Side-chain requirements of a nanobody against a dinoflagellate EF-hand protein

The target is an EF-hand domain-containing protein from Dinophyceae, possibly a single domain of it.

Target sequence: MGAKHGKPADAKKMLAAIDMDSPDKADKKCDEMFAKFDKDKSGKLTGAEFDALLKEVVGYAKAEFATKFPEGSPYGDDMLNEWVKAWLDPDGNGCDKEEMKTGIKFIVNYND

The starting design is a 112-residue nanobody: EVQLVESGGGLVQAGGSLRLSCVASGIAINILALAWYRQPPGNERDWVATIVGKKTEYADSVKGRFTVSRDNAKNTLYLQMNSLEPEDTATYYCWDPMFQIWGQGTLVTVSS

Predicted structure:
């Protein structure tokens, strides 16, 4: 059992730390983030807009992950950024608001 | 249901090579925070390698000999093991901290 690395990466704890731990909270937070960064209101963030979103999401979750992903671990800050990036932009075409909502709700509703 | 299934283990002579596979189902592998662990006979599981997005990390004992990679089209994580030593004998597992899912493992035996 690899519990040593699993506990810091509990996706439900991360979502709670950034106020996304229910479907309604996830929808609200996603709408707020896109209202802040999606200047052309396309519902999709690419380039500099995506980078700004990524920094904000990482920043919100960093306190929770920093204590569980100490410097020098296999899940340090570089891996945290890559993990968040993979969730926000799984197909490499930018962060789509509805895809982001769907992905977060999958984690929120996941039963072990 | 998210599942991880390892394969490719076997008996190999010291100095030889093996390539392990870990097939994911129920989720796209490119957004998982995947790691390889190994459990030598009668010992605890030890971390081997991690891949998240484009970033990789390796345990010191395997650096330069093992390479982790991913084939998104096949939804498969790979571990290429070169210059194998008897000390590499173990059951190898792939693992994802987000869902805290282990595969069933694949046995690698390195004979001297």
């Amino acid at each position: 059992m690899g519990a040593k690395h699993g506990k810091p990466a509990d996706a439900k704890k991360m979502l709670a730390a950034i106020d996304m731990d229910s479907p309604d909270k996830a929808d609200k937070k996603c709408d707020e983030m896109f209202a802040k960064f999606d200047k052309d209101k396309s519902g999709k963030l690419t380039g500099a807009e995506f980078d700004a979103l990524l920094k904000e999401v990482v920043g919100y979750a960093k306190a929770e992950f920093a204590t569980k992903f100490p410097e020098g671990s296999p899940y340090g800050d570089d891996m945290l950024n890559e993990w968040v990036k993979a969730w926000l932009d799984p197909d490499g075409n930018g962060c789509d608001k509805e895809e982001m909502k769907t992905g977060i709700k999958f984690i929120v509703n996941y039963n072990d | 249901e998210v599942q991880l299934v390892e394969s490719g283990g076997g008996l190999v002579q010291a100095g030889g090579s093996l390539r392990l596979s870990c097939v994911a189902s129920g989720i796209a592998i490119n957004i998982l925070a995947l790691a390889w662990y190994r459990q030598p006979p009668g010992n605890e599981r030890d971390w081997v390698a991690t891949i998240v997005g484009k970033k990789t990390e390796y345990a010191d004992s395997v650096k330069g000999r093992f390479t982790v990679s991913r084939d998104n089209a096949k939804n498969t994580l790979y571990l290429q093991m070169n210059s194998l030593e008897p000390e590499d004998t173990a059951t190898y597992y792939c693992w994802d901290p987000m869902f805290q899912i282990w595969g069933q493992g694949t046995l690698v035996t390195v004979s001297s």

Numbering runs sequentially along each chain, following no antibody scheme. The binder's CDR1 lies against the target's Ala86, Trp87, Pro90 and Phe106, and reaches the loop residue Tyr75. CDR2 covers the target's Tyr75 and the helical Met79, Glu82 and Trp83. CDR3 sets Met98 among the target's Ala11, Trp83, Trp87 and Ile107, and also meets its Gly6, Tyr75, Phe106 and Tyr110. All structures and outcomes here are computed rather than measured. Each design is made from, and compared with, the best design so far, and edited positions always belong to the binder.

1. I27W and A35L enlarge CDR1's Ile27, which rests on the target's Phe106, and Ala35, which grazes its Tyr75. For binding to the target, the pair is predicted to be detrimental. No reliable pose emerges, perhaps because one or both sites lack room.

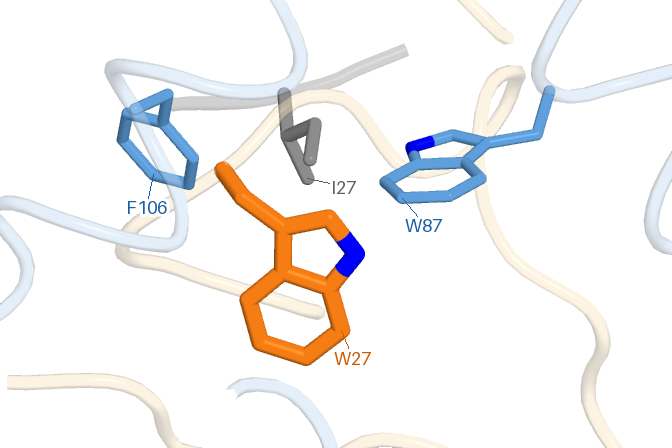
I27W beside the target's Trp87 and Phe106, with the old side chain gray, the new one orange and target residues blue. In every panel, a dashed line is a polar contact in that particular model; the text goes by what most predictions agree on, which may be fewer bonds.

2. N30L replaces a CDR1 asparagine hydrogen-bonded to the backbone of the target's Pro90, and K55I a CDR2 lysine lying on its Met79 and Glu82. The computed annotation is affinity-reducing. The complex cannot be modelled with confidence, and branched hydrophobic groups may suit these polar surroundings poorly.

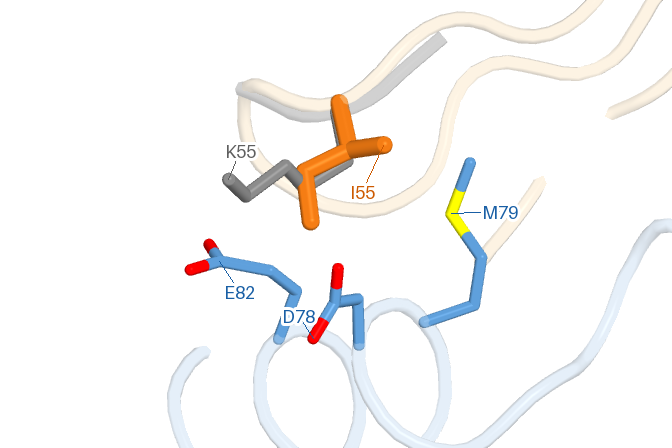
K55I laid onto the earlier pose, with the target's Asp78, Met79 and Glu82.

3. I31P alters CDR1 where it contacts the target's Ala86 and Trp87, while I101G removes a CDR3 side chain that brushes its Tyr110. The expectation is that these edits weaken binding. The placement becomes uncertain, possibly because proline restricts one loop or glycine loosens the other.

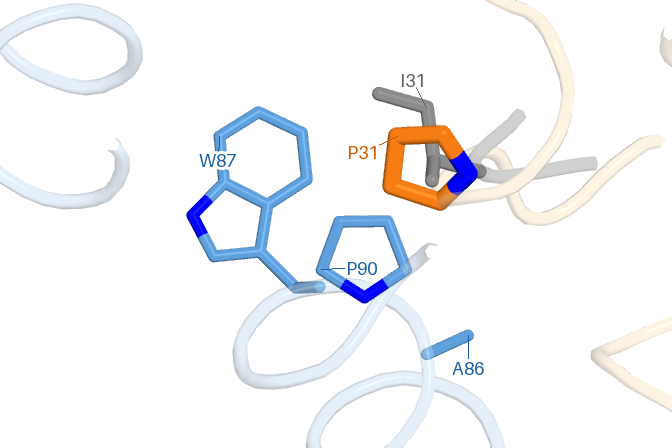
I31P with the target's Ala86, Trp87 and Pro90.

4. I31R and I101L change the same two isoleucines, which face the target's Ala86 and Trp87 and its Tyr110, respectively. In silico, they should greatly raise affinity, and this becomes the best design so far. Arg31 lies on the target's Trp87 and Pro90, hydrogen-bonds to the Trp87 backbone, and bonds to Trp83 through its own backbone. Leu101 meets the target's Gly6, although several contacts with Tyr75 lapse. Arginine's long stem and polar tip plausibly suit an aromatic surface edged by backbone carbonyls, but either edit could contribute.

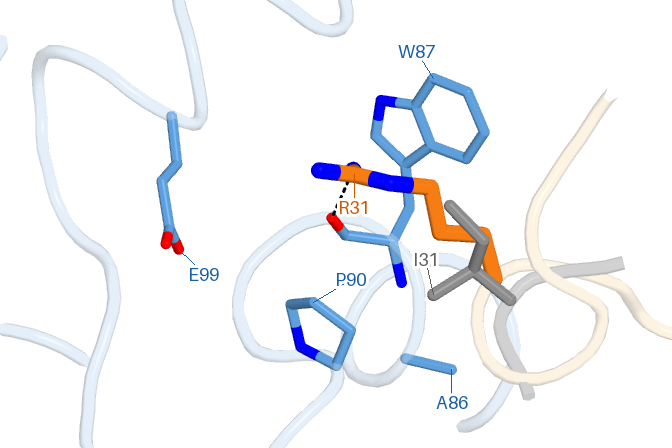
I31R with the target's Ala86, Trp87, Pro90 and Glu99.

5. W95I and F99Y both fall in CDR3. Trp95 now covers the target's Phe69 and Pro70, while Phe99 contacts its Gly6, Pro8 and Tyr110 and pairs backbones with Lys7. For predicted binding, the combination is strongly detrimental. No dependable pose remains; a lost indole or a poorly accommodated hydroxyl could be responsible.

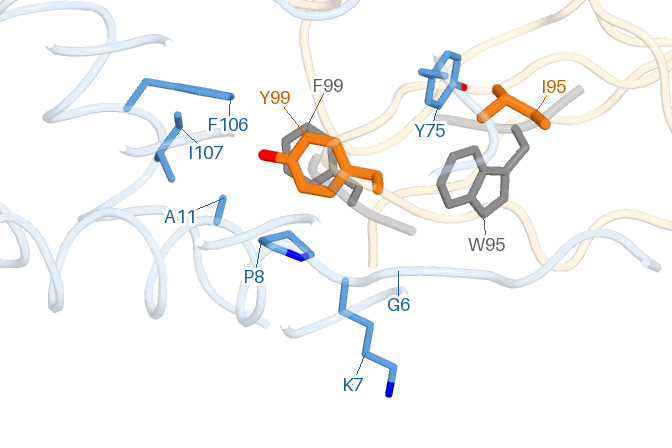
F99Y and W95I with the target's Gly6, Lys7, Pro8, Tyr75 and Phe106.

6. I27D puts a charge where isoleucine touches the target's Trp87 and Phe106, and M98F replaces the methionine among its Ala11, Trp83, Trp87 and Ile107. The pair is annotated as sharply reducing predicted affinity. The model settles on no clear arrangement. Aspartate is costly to bury against aromatic rings, and phenylalanine may not fit where flexible methionine does.

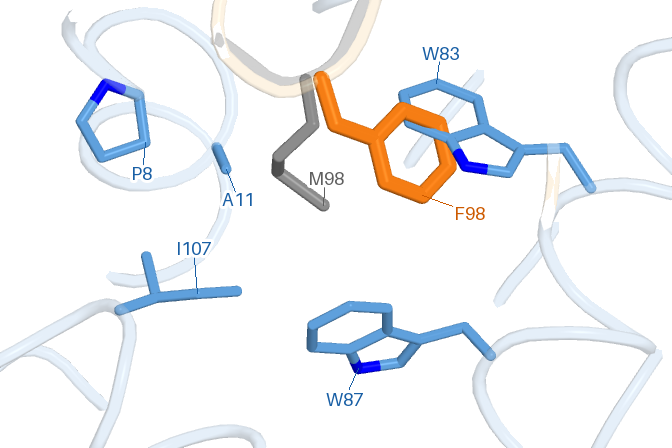
M98F laid onto the earlier pose, among the target's Ala11, Trp83, Trp87 and Ile107.

7. T50G removes a CDR2 side chain from the target's Met79, and W95F shrinks the ring against its Phe69 and Pro70. These edits are expected to weaken binding. Gly50 only skims the target's Tyr75 and Met79, and Phe95 keeps just Pro70, so thinner packing is the likely cost.

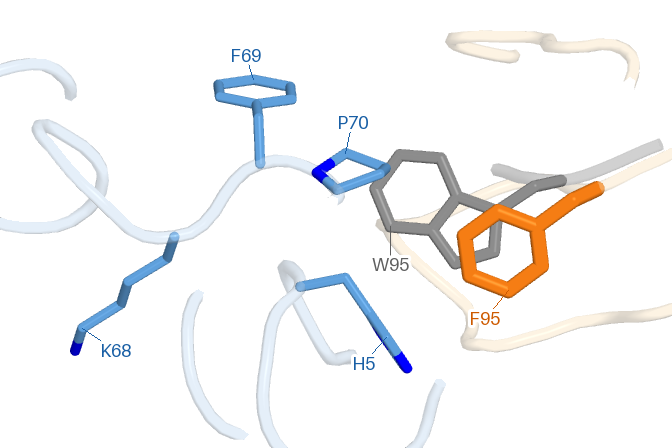
W95F with the target's Lys68, Phe69 and Pro70.

8. In CDR1, G26P replaces a glycine at the edge of the target's Phe106, and N30S the asparagine bonded to its Pro90 backbone. In silico, affinity should hardly change, and neither edit is kept. Pro26 rests on Phe106 and Ser30 on Pro90, while the binder's Arg31 gains a bond to the target's Glu99 backbone. Losses at the binder's Gln100 and Leu101 may offset these gains.

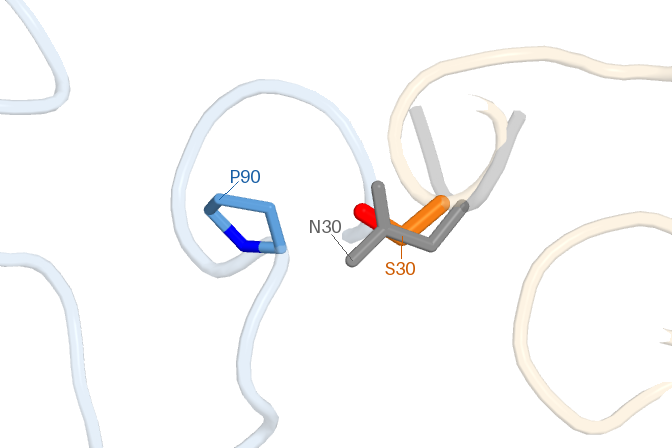
N30S beside the target's Pro90.

9. R31S shortens the arginine engaging the target's Trp83, Trp87 and Pro90, and G53I adds bulk where CDR2 passes its Glu82 and Ala86. For binding, the modelled effect is severely detrimental. The binder has no convincing placement. Serine lacks arginine's reach, and isoleucine may crowd the helix.

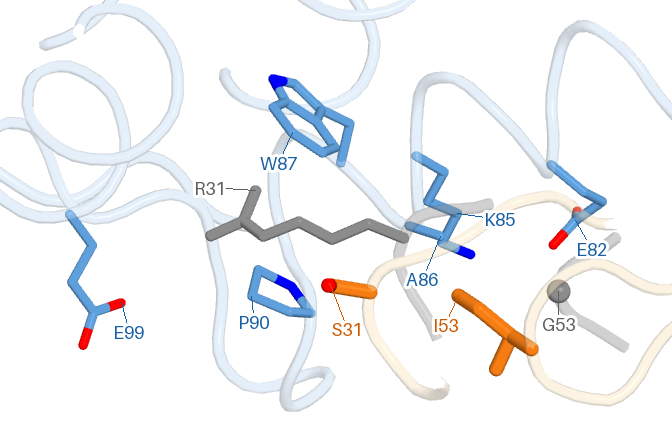
R31S and G53I with the target's Glu82, Ala86, Trp87 and Pro90.

10. R31Q replaces that same arginine, and L32M its neighbour, which lightly touches the target's Trp83. The computed annotation is strongly affinity-reducing. Again the pose is unresolved, consistent with a need for arginine's length or charge, although L32M may share the responsibility.

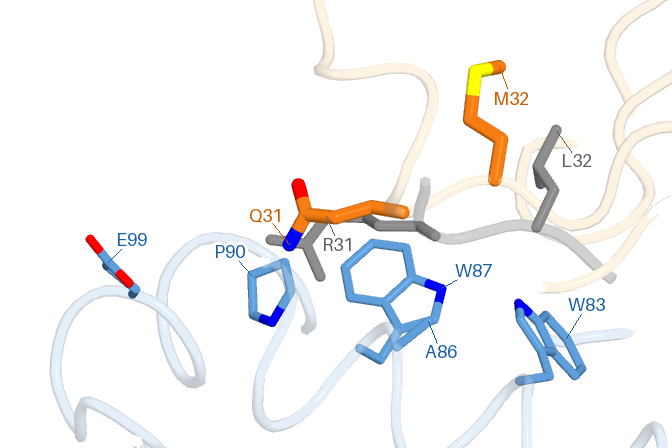
R31Q and L32M with the target's Trp83, Trp87, Pro90 and Glu99.

11. N30A removes the amide bonded to the target's Pro90 backbone, and P97N replaces a CDR3 proline lying on its Phe69 and Trp83. The prediction is that they strengthen binding greatly, making this the best design so far. Ala30 sits on Pro90, Asn97 keeps proline's partners, and the binder's Thr50 gains a hydrogen bond to the target's Ser73. The bond at position 30 appears dispensable. Removing proline may let CDR3 settle, but the contacts do not explain so large a gain.

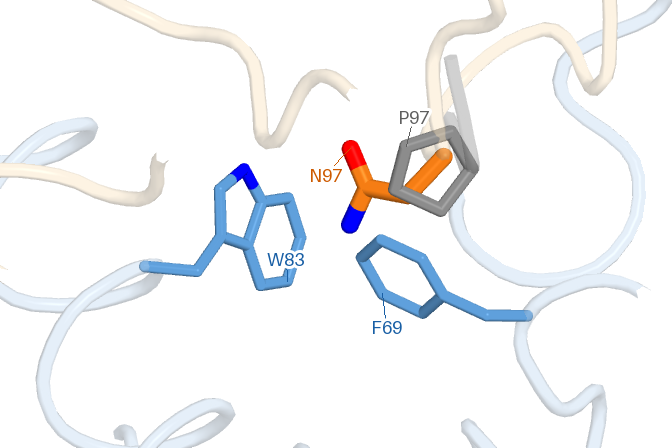
P97N with the target's Phe69 and Trp83.

12. A33P changes a CDR1 alanine against the target's Phe69 and Trp83, and E57K reverses a CDR2 charge beside its Pro74 and Met79. In silico, affinity should stay about the same, so the best design so far stands. Lys57 forms a salt bridge with the target's Asp77 and a hydrogen bond to its Ser73 backbone, and Pro33 adds contact with Tyr75. The binder's framework loses its hold on the target's Pro70 and Gly72, perhaps cancelling the benefit.

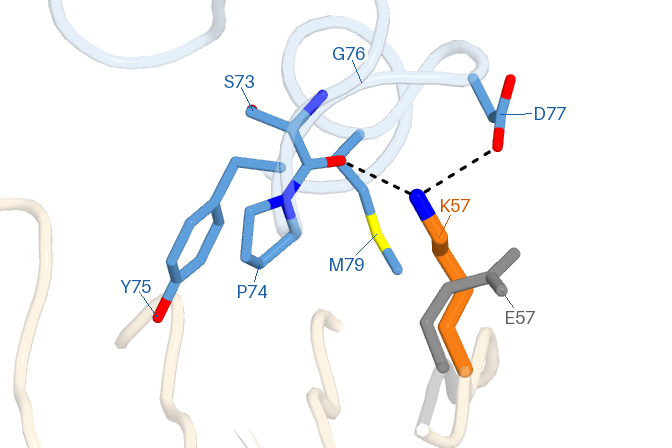
E57K with the target's Ser73, Pro74, Asp77 and Met79.

13. I29V trims a CDR1 residue with no lasting target contact, and E57K again replaces the glutamate by the target's Pro74 and Met79. For binding to the target, this pair is predicted to be beneficial, and it becomes the best design so far. Lys57 again engages Asp77 and Ser73, the binder's Ala33 and Ala35 close on the target's Tyr75, and Val29 stays clear. Charge complementarity is a plausible reason, though the contrast with design 12 suggests that position 29 or 33 also matters.

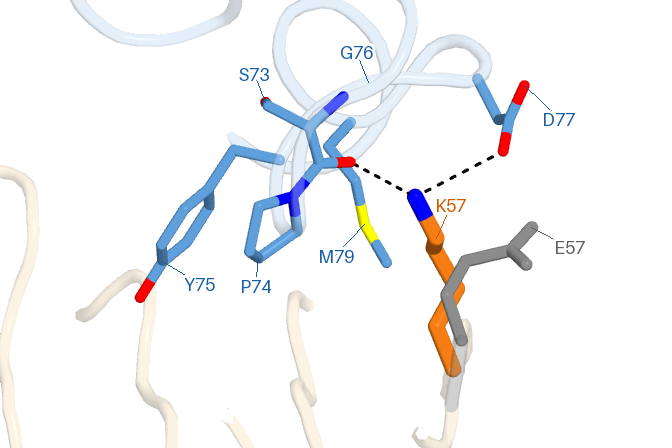
E57K with the target's Ser73, Tyr75, Asp77 and Met79.

14. K57N replaces the lysine paired with the target's Asp77, and F99L the ring spanning its Gly6, Lys7, Pro8 and Tyr110. The modelled annotation is heavily affinity-reducing. Asn57 only grazes the target's Pro74 and Met79, and Leu99 retains Tyr110 alone. Both the salt bridge and the backbone pairing with Lys7 disappear, and either loss could matter.

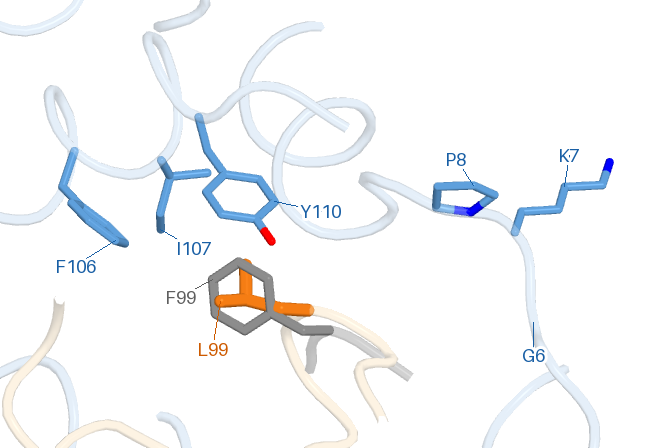
F99L with the target's Gly6, Lys7, Pro8 and Tyr110.

15. N97G removes an asparagine that now bonds to the target's Lys68 backbone and lies on its Tyr75, while F99L again replaces the ring between its Pro8 and Tyr110. The edits are expected to weaken binding considerably. Gly97 makes no persistent contact and Leu99 holds only Tyr110, probably leaving CDR3 poorly anchored.

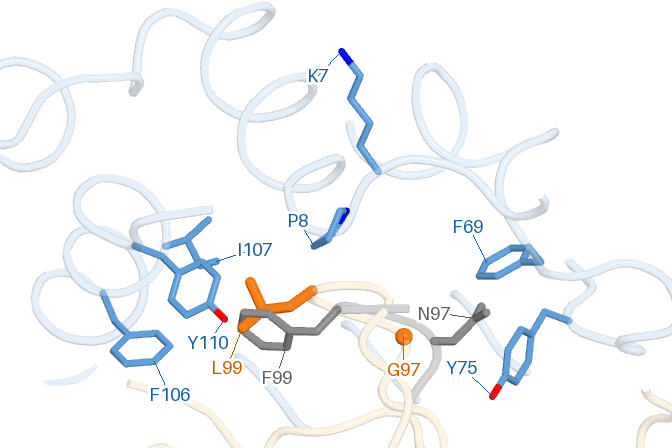
F99L and N97G with the target's Lys7, Pro8, Tyr75 and Tyr110.

16. L34F enlarges a CDR1 leucine that skims the target's Tyr75, and F99R puts a charge in place of the ring against its Gly6 to Pro8 and Tyr110. In silico, affinity should fall steeply. No trustworthy complex results. Arginine may suit this partly nonpolar site poorly, or Phe34 may disturb the binder's own packing.

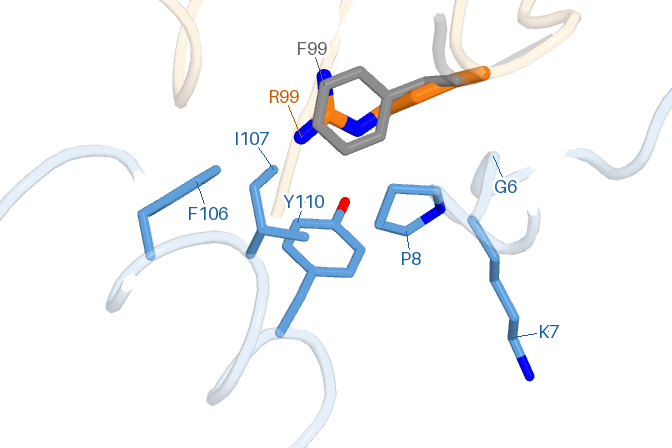
F99R laid onto the earlier pose, with the target's Lys7, Pro8, Phe106 and Tyr110.

17. G53T adds a side chain where glycine brushes the target's Glu82 and Ala86, and F99L replaces the ring bridging its N-terminal loop and Tyr110. For predicted binding, the pair is highly detrimental. Thr53 hydrogen-bonds to Glu82, but the binder's Lys54 loses its own bond there. Leu99 keeps the loop contacts and gives up Tyr110. Across its three appearances, leucine seems too small to span both surfaces, though it is never tested alone.

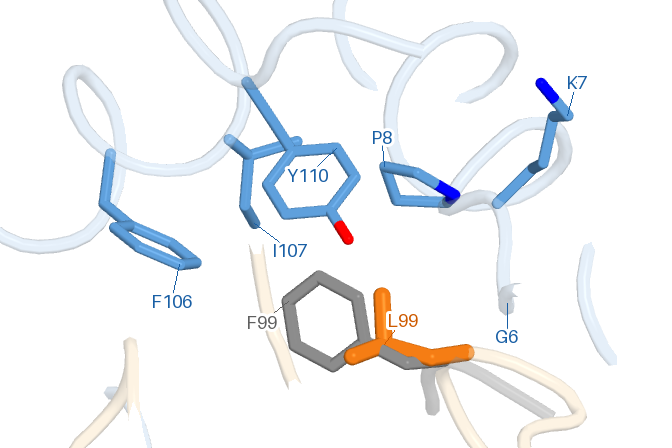
F99L with the target's Gly6, Pro8, Ile107 and Tyr110.

18. L34Y and A35I enlarge Leu34, which skims the target's Tyr75, and Ala35, which sits against it. The computed annotation is strongly affinity-reducing. Tyr34 finds no stable partner, and although Ile35 still touches Tyr75, the binder's Ala33 and Val52 lose it. The added bulk probably displaces this tyrosine.

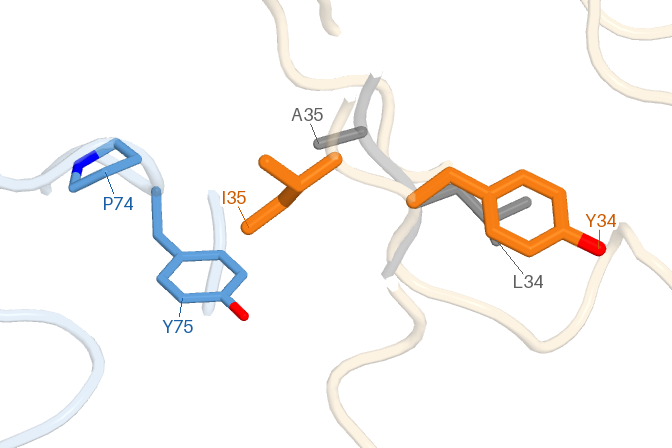
A35I and L34Y with the target's Pro74 and Tyr75.

The best overall is design 13, carrying I29V, N30A, I31R, E57K, P97N and I101L. Its interface is modelled with confidence, and it is predicted to bind far better than the starting design.

Final sequence: EVQLVESGGGLVQAGGSLRLSCVASGIAVARLALAWYRQPPGNERDWVATIVGKKTKYADSVKGRFTVSRDNAKNTLYLQMNSLEPEDTATYYCWDNMFQLWGQGTLVTVSS

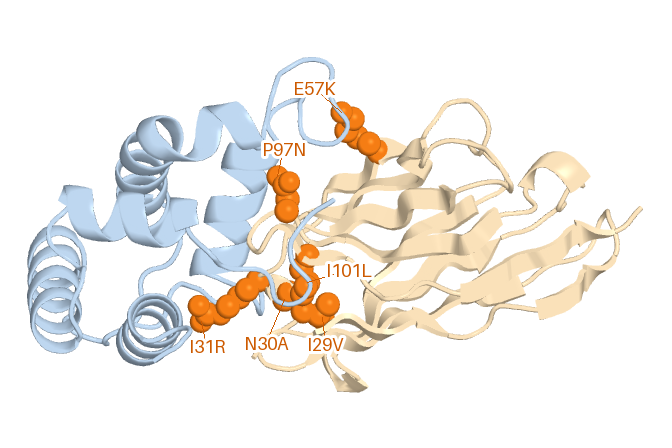
The final complex, with the target pale blue, the binder pale orange and side chains that differ from the start as orange spheres.

Because edits come in pairs, single-position preferences remain inferences. The predictions favor arginine at binder position 31 over the target's Trp87 and Pro90, with a small residue at 30. They favor keeping Ile27 on the target's Phe106, Met98 against Trp83 and Ile107, and Phe99 between the N-terminal loop and Tyr110, with Leu101 also on that loop. The target's Tyr75 is best surrounded by the binder's small Ala33 and Ala35 together with Thr50, Val52, Trp95 and Asn97, while its Asp77 suits lysine at 57. The predictions disfavor extra bulk at 34, 35 and 53, tryptophan or a charge at 27, shorter side chains at 31, smaller ones at 95, and every replacement tried for Phe99.